Side-chain preferences of a minibinder against a Burkholderia Tli4 family protein

The surface that the binder covers consists of exposed strand edges, a hydrophobic patch between sheet and helix, and the surrounding loops. It belongs to a Tli4 family immunity protein of the Burkholderia type VI secretion system. The 89-residue minibinder pairs its first two strands with the target's backbone. All structures and binding outcomes here are computed, not measured.

Target sequence: MIGGKPFPGFDATLSVALVPGTPSVFVVKLRESVDIDQQASLLDGLPAFEIQLKSLTGRYKILRKGKRQFAGMQAEELLMAISEDGVQKYHFYLLAPGVERDLSKPHTAIQLLFGAAPDSITSASEATSPVNEAQAIQAWDTVLNSFHYRGPSTK

Starting binder sequence: MKKKIVFEFPVTVFAPDKGYYLKVSVRPSGDDDDDTDVNVVVVIDDDGKGVYPVPVKLSDKTIIVYLYIDSYDDDTKTLTLRVVIVVDD

This is the structural model for those sequences.
């Protein structure tokens, strides 16, 4: 077993459907950070992920990538627009490794997803993003700029 | 001994006159043979405030997630959520 004794034996996920009845979701996944998390990197995986994306019949764009501050922690973000089979998708990711054994700075992964893959009963017009690129980016920045964890009580 | 994780964030809502679906999932770390999903439908037309306690049972303990709707700003279409996760050891 790789040193994966996560804090206190649980992972918590909160999902929010941003536009009910449409393919839109905001997801926060969190747990206490452990020592192996300190080496985790979203952007180190990007080159391999781009190889997979370039094999698609559609196209993609990197709208933003880089380091940022998030909730008092160092984080990485990756914002992508993906167009495939008449469907526009926006897939935005954040990873903050957190600080080991500090519940005020947990390991945090965030996703903002607009658009979904069509299937045999879902048309492209139903699967495509309900918002445009500018709206998606604004929603992302609104959440991330104000997201915060609270530490022990202060006056 | 109780441990708390508290976080607060604004989320942009694009259709404020409809109910909003919130899903809470908690699972044992490392494996997810059995997790608990609790779905909460939130309607903003109740003054934009509310408290939704969500008890989640793990194998030998109970975790309570409190979902607070602290405010809704119609000018910015922004719902402010506050989440309190309490673990009772």
């Amino acid at each position: 077993m790789i040193g994966g004794k996560p804090f206190p034996g649980f992972d918590a996920t909160l999902s929010v459907a941003l536009v009910p009845g449409t393919p839109s979701v905001f997801v926060v996944k969190l747990r206490e950070s452990v020592d192996i998390d300190q080496q985790a990197s979203l952007l180190d995986g990007l080159p391999a992920f781009e190889i997979q994306l370039k094999s698609l019949t559609g196209r993609y764009k990197i709208l933003r990538k880089g380091k940022r501050q998030f909730a008092g922690m160092q984080a990485e973000e990756l914002l992508m627009a993906i167009s495939e089979d008449g469907v526009q998708k926006y897939h935005f990711y954040l990873l903050a490794p957190g600080v080991e054994r500090d519940l005020s700075k947990p390991h945090t992964a965030i996703q903002l997803l607009f658009g979904a893959a069509p299937d045999s009963i879902t048309s492209a017009s139903e699967a495509t993003s309900p918002v445009n690129e500018a709206q998606a980016i604004q929603a992302w920045d609104t959440v991330l700029n104000s997201f915060h964890y609270r530490g022990p009580s202060t006056k | 001994m109780k441990k708390k994780i508290v976080f607060e964030f604004p989320v942009t809502v694009f259709a404020p006159d409809k109910g909003y679906y919130l899903k809470v999932s908690v699972r044992p770390s490392g494996d997810d043979d059995d997790d608990t999903d609790v779905n909460v439908v939130v309607v903003i037309d109740d003054d934009g405030k509310g408290v939704y306690p969500v008890p989640v049972k793990l194998s030998d303990k109970t975790i309570i997630v409190y979902l607070y709707i602290d405010s809704y700003d119609d000018d910015t279409k922004t719902l402010t959520l506050r989440v309190v996760i309490v673990v009772d050891d």

Each mutant is made by swapping binder residues in the incumbent, the best design so far.

1. Glutamate 8 to histidine is paired with glycine 19 to serine. In the first strand, Glu8 hydrogen-bonds to and rests against target His148, while the loop residue Gly19 grazes target Pro20. Predicted binding goes down sharply. No reliable pose emerges; disturbed bonding to His148 is a possible cause, but the swaps cannot be separated.

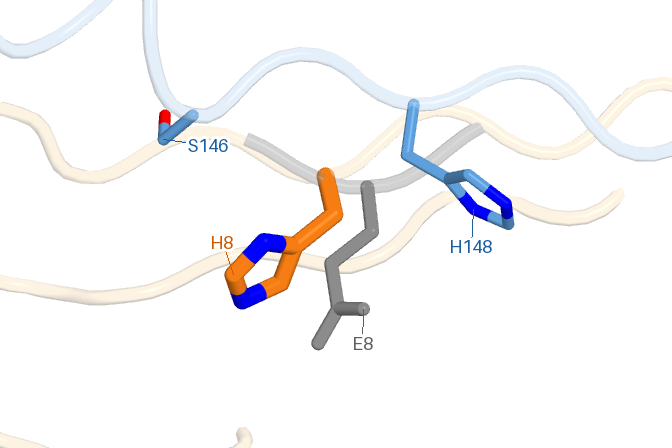
Glutamate 8 to histidine, with the old side chain gray, the new one orange, and target Ser146 and His148 blue. Only one of the repeated predictions is pictured each time, with dashes for its possible hydrogen bonds; the description keeps to bonds found in a majority of the models.

2. Serine 29 to glycine accompanies leucine 67 to isoleucine. The loop residue Ser29 hydrogen-bonds to target Gly9 and Phe10, and Leu67, in the fifth strand, just reaches target Leu14. Versus the incumbent, this mutant is predicted to be an equally good binder, and it is not adopted. Gly29 loses contact with Phe10 but keeps the backbone bond to Gly9, suggesting that the serine side chain adds little.

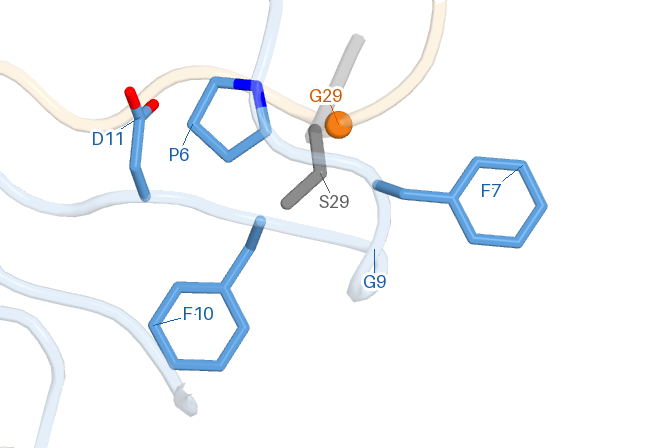
Serine 29 to glycine, near target Gly9, Phe10 and Asp11.

3. Glutamate 8 to arginine and valine 11 to proline both alter the first strand, where Glu8 bonds to target His148 and Val11 brushes target Leu18 and Val143. The computed effect on binding is strongly detrimental. The binder cannot be placed with confidence. Proline may distort the strand, though the charge reversal could also be responsible.

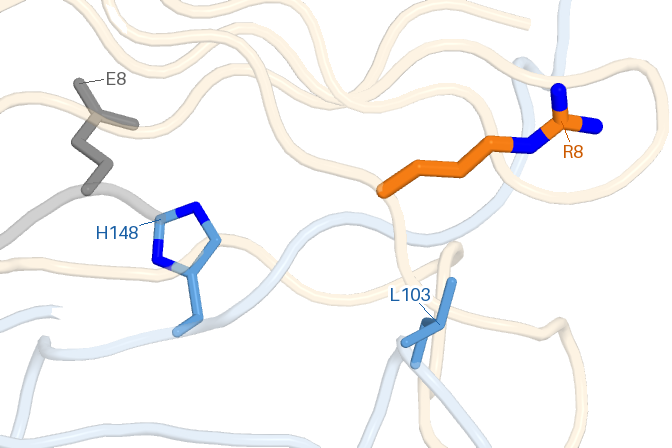
Glutamate 8 to arginine, overlaid on the earlier pose beside target Leu103 and His148.

4. Isoleucine 5 to aspartate replaces a first-strand residue lying against target Leu30 and Tyr149. The mutant is expected to lose much of its affinity. It has no dependable pose, probably because a carboxylate is costly to strip of water and bury against nonpolar side chains.

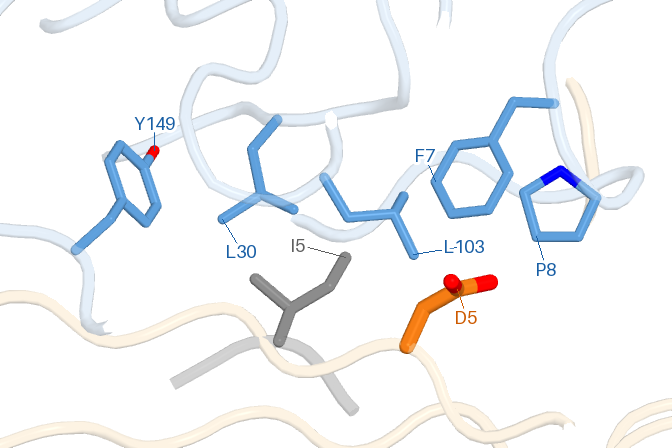
Isoleucine 5 to aspartate, overlaid on the earlier pose near target Leu30, Leu103 and Tyr149.

5. Isoleucine 63 to tryptophan changes a fifth-strand contact with target Phe10. The prediction flags this swap as probably looser than the incumbent. The pose becomes uncertain, and the indole may be too large for the space beside Phe10.

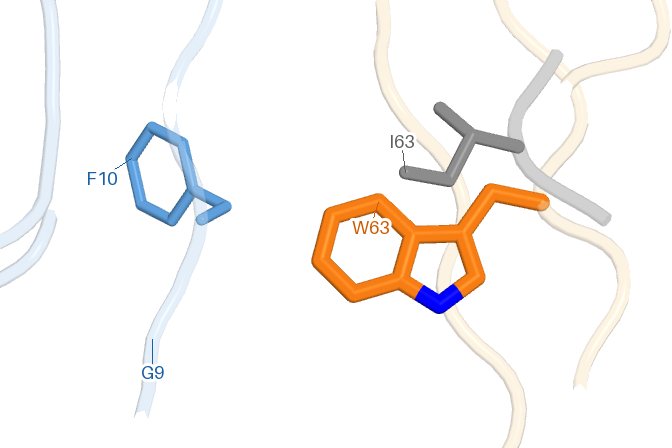
Isoleucine 63 to tryptophan, beside target Gly9 and Phe10.

6. Phenylalanine 7 to lysine comes with serine 25 to glutamine. Binder Phe7, in the first strand, sits among target Leu14, Leu30, Phe147 and Tyr149; Ser25, in the second, pairs with the backbone of target Thr13. Modelled binding falls steeply. No convincing complex forms, plausibly because a charge replaces a ring in the hydrophobic patch, although the glutamine may contribute.

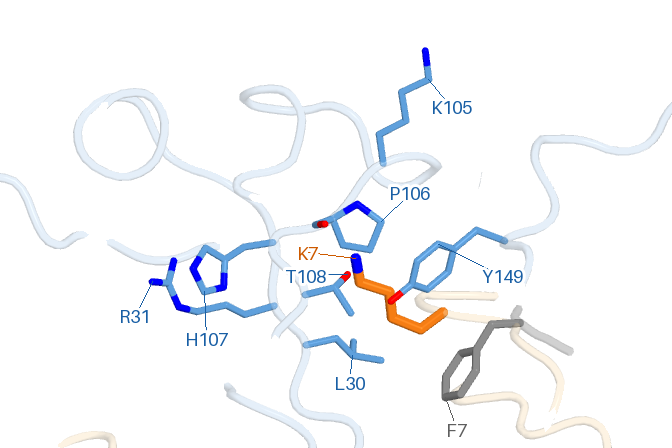
Phenylalanine 7 to lysine, overlaid on the earlier pose near target Leu30, His107 and Tyr149.

7. Alanine 15 to tyrosine alters a loop residue in light contact with target Val19. Against the incumbent, the mutant is predicted to be the weaker binder. With no trustworthy pose to inspect, crowding by the large ring remains a conjecture.

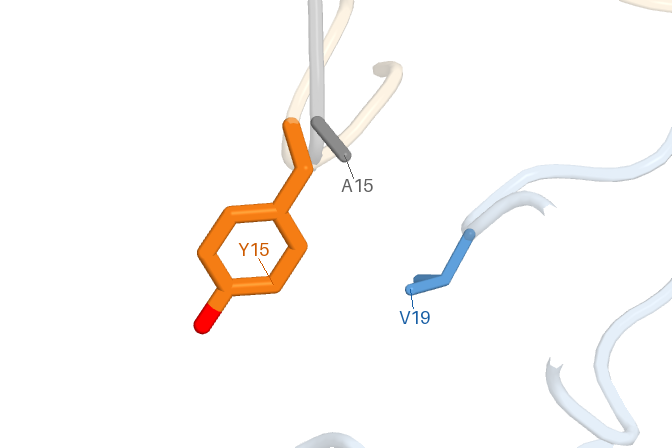
Alanine 15 to tyrosine, beside target Val19.

8. Phenylalanine 9 to tryptophan is combined with glycine 19 to arginine. The first-strand Phe9 nestles among target Leu14, Phe26, Val143 and Phe147, while Gly19 skims target Pro20. The effect on predicted binding is severely detrimental. The binder's placement is unresolved. A pocket suited to phenylalanine may not admit tryptophan, but that swap is not tested alone.

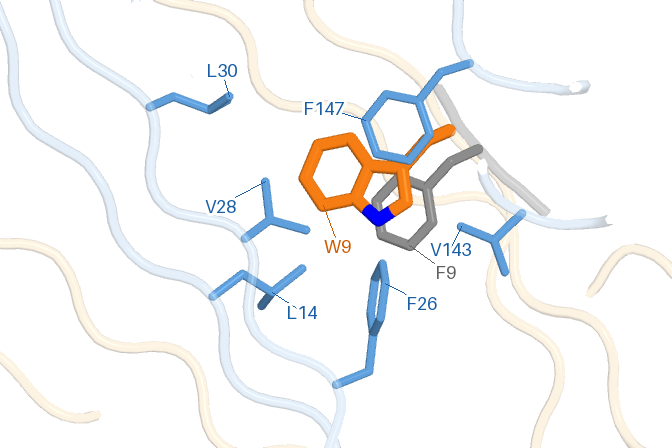
Phenylalanine 9 to tryptophan, among target Leu14, Phe26, Val143 and Phe147.

9. Proline 10 to asparagine joins leucine 22 to isoleucine. Pro10, in the first strand, lies against Thr142, Val143 and Ser146 of the target helix; Leu22, in the second, meets target Val16. The mutant is expected to gain affinity and becomes the incumbent. The Asn10 backbone now hydrogen-bonds to Ser146, Ile22 adds target Leu14, and binder Arg27 gains a salt bridge with target Asp11. A backbone amide, which proline lacks, and the strand preference of isoleucine could each help.

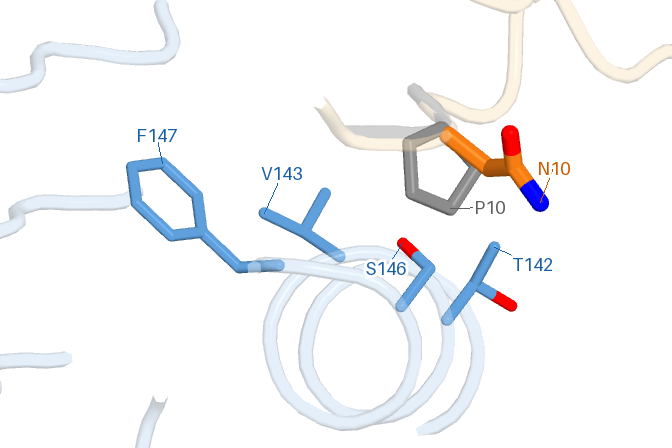
Proline 10 to asparagine, beside target Thr142, Val143 and Ser146.

10. Arginine 27 to serine is made with serine 29 to threonine. The second-strand Arg27 bridges to target Asp11 but lies near target Lys29, and Ser29 bonds to target Gly9 and Phe10. The pair registers as probably indistinguishable from the incumbent in computed binding and is not kept. Ser27 retains the backbone pairing, and Thr29 adds a hydrogen bond to Asp11. That bond and the removal of a like-charge pair may offset the lost salt bridge.

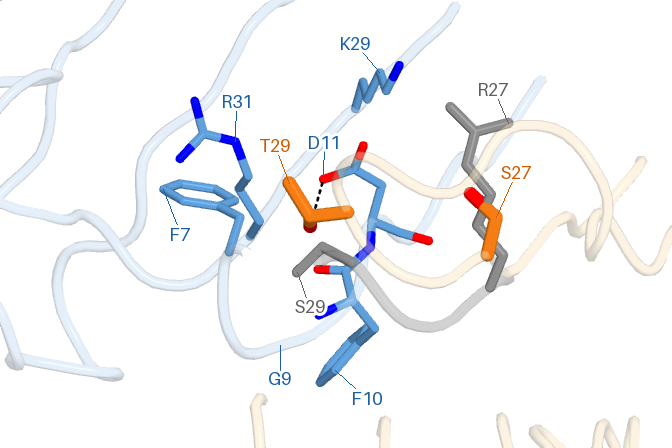
Serine 29 to threonine and arginine 27 to serine, near target Gly9, Phe10, Asp11 and Lys29.

11. Isoleucine 5 to valine accompanies valine 11 to leucine. Ile5 contacts target Leu30, Leu103 and Tyr149, whereas Val11 only brushes target Leu18. Predicted binding stays put, as does the incumbent. Val5 touches target Phe10 and Tyr149, and Leu11 reaches target Val16, Leu18 and Phe26. Both sites may tolerate modest hydrophobic changes, or a loss and a gain may cancel.

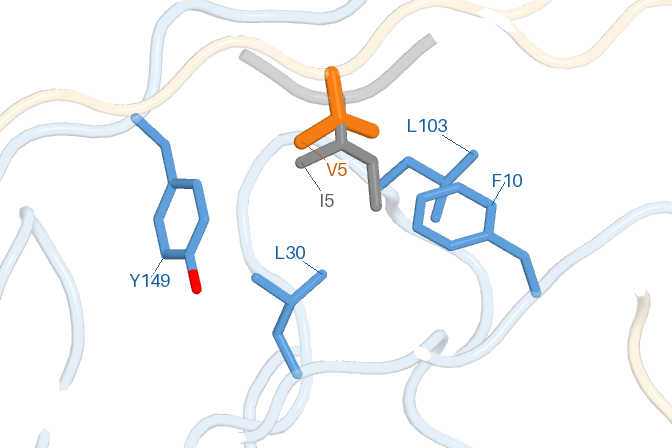
Isoleucine 5 to valine, among target Phe10, Leu30, Leu103 and Tyr149.

12. Lysine 3 to glutamine changes an early first-strand residue resting on target Leu103. Compared with the incumbent, the mutant is modelled as an equally good binder and is set aside. Gln3 makes only glancing contacts, and the salt bridge of binder Arg27 disappears, so neither the bridge nor the lysine's packing seems essential.

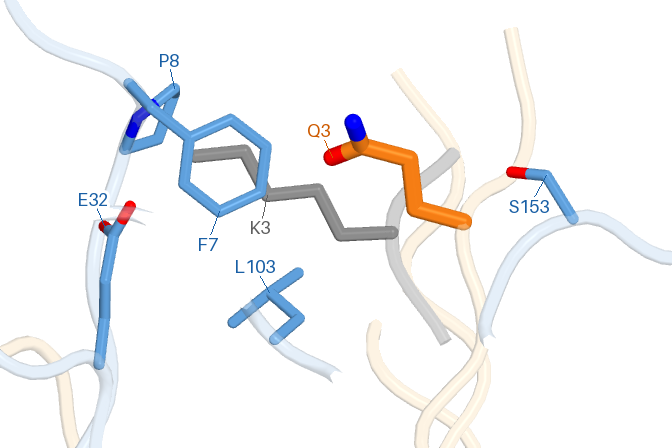
Lysine 3 to glutamine, near target Phe7, Glu32 and Leu103.

13. Asparagine 10 to aspartate alters the residue that touches target Ser146 and bonds to it through the backbone. The predicted effect on binding is neutral, and asparagine stays. Asp10 preserves both interactions, consistent with the main chain mattering more here than side-chain charge.

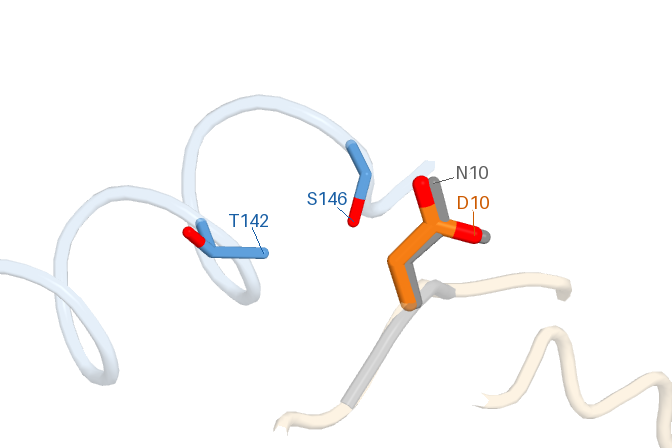
Asparagine 10 to aspartate, beside target Thr142 and Ser146.

14. Tyrosine 21 to alanine and serine 25 to aspartate both lie in the second strand. Tyr21 leans on target Ala17 and Pro20, and Ser25 pairs with target Thr13. The mutant is expected to keep the affinity of the incumbent, which it does not replace. The backbone bonds to Ala17 and Thr13 survive without the ring's packing, suggesting that this stretch relies chiefly on strand pairing.

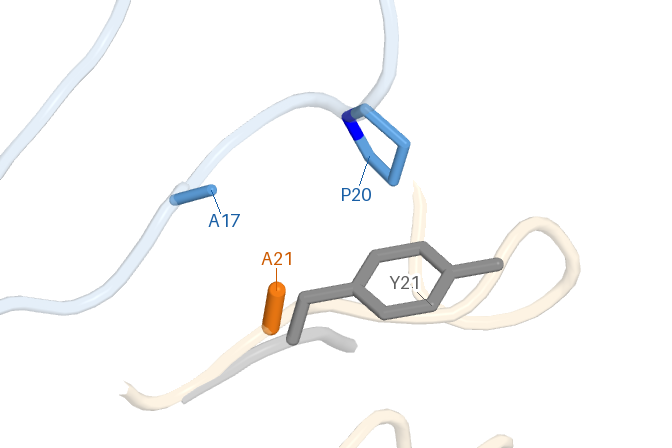
Tyrosine 21 to alanine, beside target Ala17 and Pro20.

15. Glycine 19 to lysine changes the loop residue that grazes target Pro20. The prediction marks it as probably tighter than the incumbent, and it is carried forward. Lys19 has no persistent target partner, so the contacts do not explain the gain. The result does hint that the earlier losses involving position 19 came from the accompanying swaps.

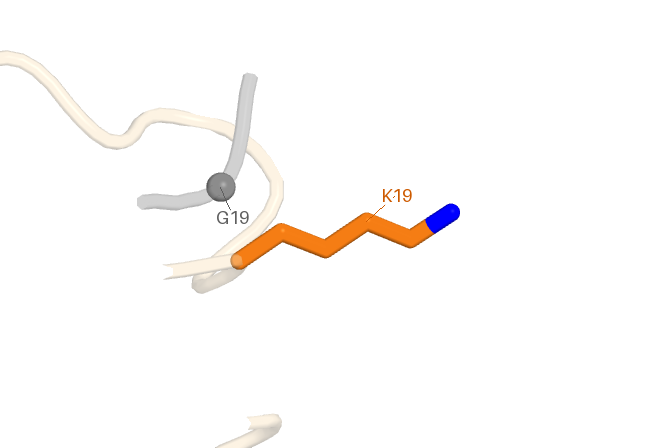
Glycine 19 to lysine, with no target residue near enough to draw.

16. Threonine 12 to proline is paired with serine 29 to glutamate. Thr12, ending the first strand, lightly touches target Leu18, Ala139 and Thr142; Ser29 hydrogen-bonds to target Gly9, Phe10 and Asp11. Computed binding goes up, making this mutant the incumbent. Pro12 settles against Ala139 and Thr142. Glu29 keeps the bond to Gly9, hydrogen-bonds to target Ser33 and forms a salt bridge with target Arg101, despite nearby target Glu32. Either the firmer helix contact or the longer polar reach could account for the gain.

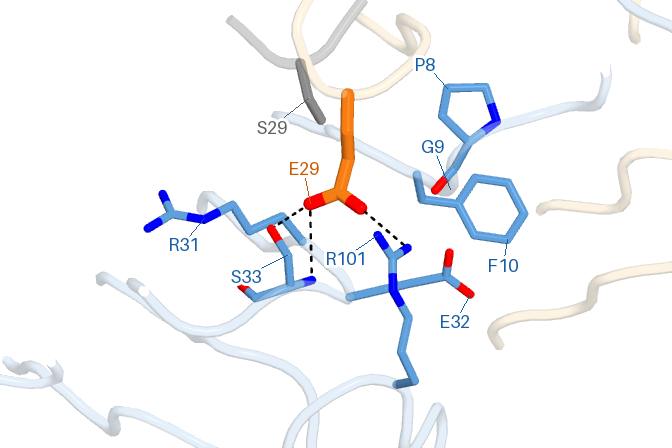
Serine 29 to glutamate, near target Gly9, Glu32, Ser33 and Arg101.

17. Arginine 27 to alanine comes with lysine 61 to methionine. Arg27 pairs with and lies against target Asp11, while Lys61, in the fifth strand, bonds to the backbone of target Met1 and touches target Ile2. Versus the incumbent, this mutant is predicted to be much the weaker binder. Ala27 keeps only its backbone bond, Met61 shifts to target Pro8, and binder Ile5 and Val26 lose contact with target Leu30 and Phe10, respectively. Since serine is tolerated at position 27 in an earlier mutant, losing the lysine's hold on the target's amino terminus may matter more, although neither swap is isolated.

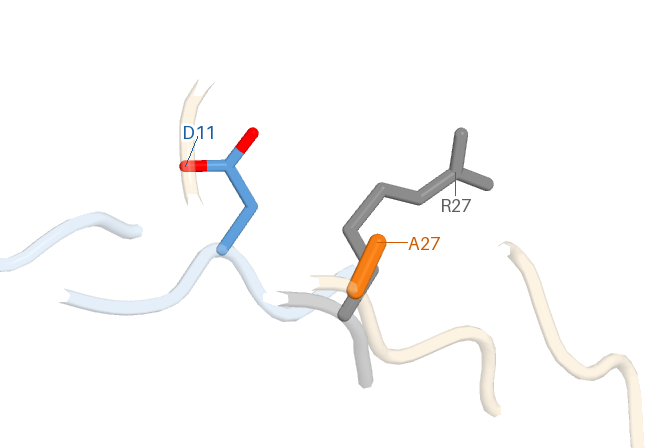
Arginine 27 to alanine, beside target Asp11.

The best design is mutant 16, predicted to bind far better than the start. It carries proline 10 to asparagine, threonine 12 to proline, glycine 19 to lysine, leucine 22 to isoleucine and serine 29 to glutamate.

Final binder sequence: MKKKIVFEFNVPVFAPDKKYYIKVSVRPEGDDDDDTDVNVVVVIDDDGKGVYPVPVKLSDKTIIVYLYIDSYDDDTKTLTLRVVIVVDD

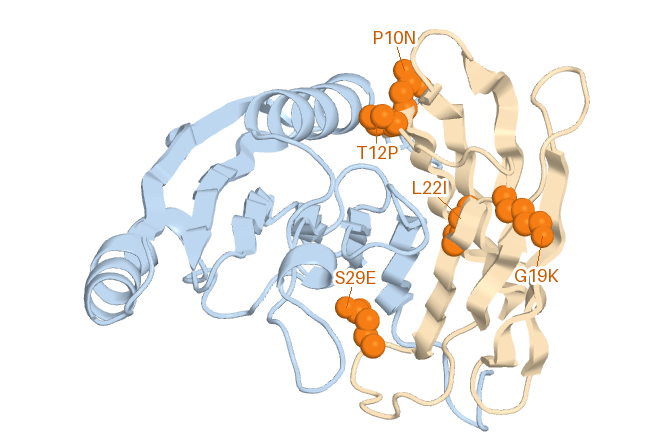
The final complex, with the target pale blue, the binder pale orange and side chains that differ from the start as orange spheres.

The predictions favor a binder that pairs its first strand with target His148 and Arg150, pairs its second along target Asp11 to Ala17, and covers the hydrophobic patch between them. On the binder, that core appears to want an aliphatic residue at position 5, phenylalanines at 7 and 9, and a moderately sized hydrophobe at 63, against target Phe10. Binder Glu8 and Lys61 are worth retaining, although the evidence comes from paired swaps.

Around the core, the favored combination has a free backbone amide at position 10, proline at 12, lysine at 19, isoleucine at 22 and a glutamate at 29 reaching target Ser33 and Arg101. Binder positions 3, 21 and 25 appear more permissive. The predictions argue against charge in the hydrophobic patch and large rings at 15 or 63, and, less certainly, against tryptophan at 9 and proline at 11.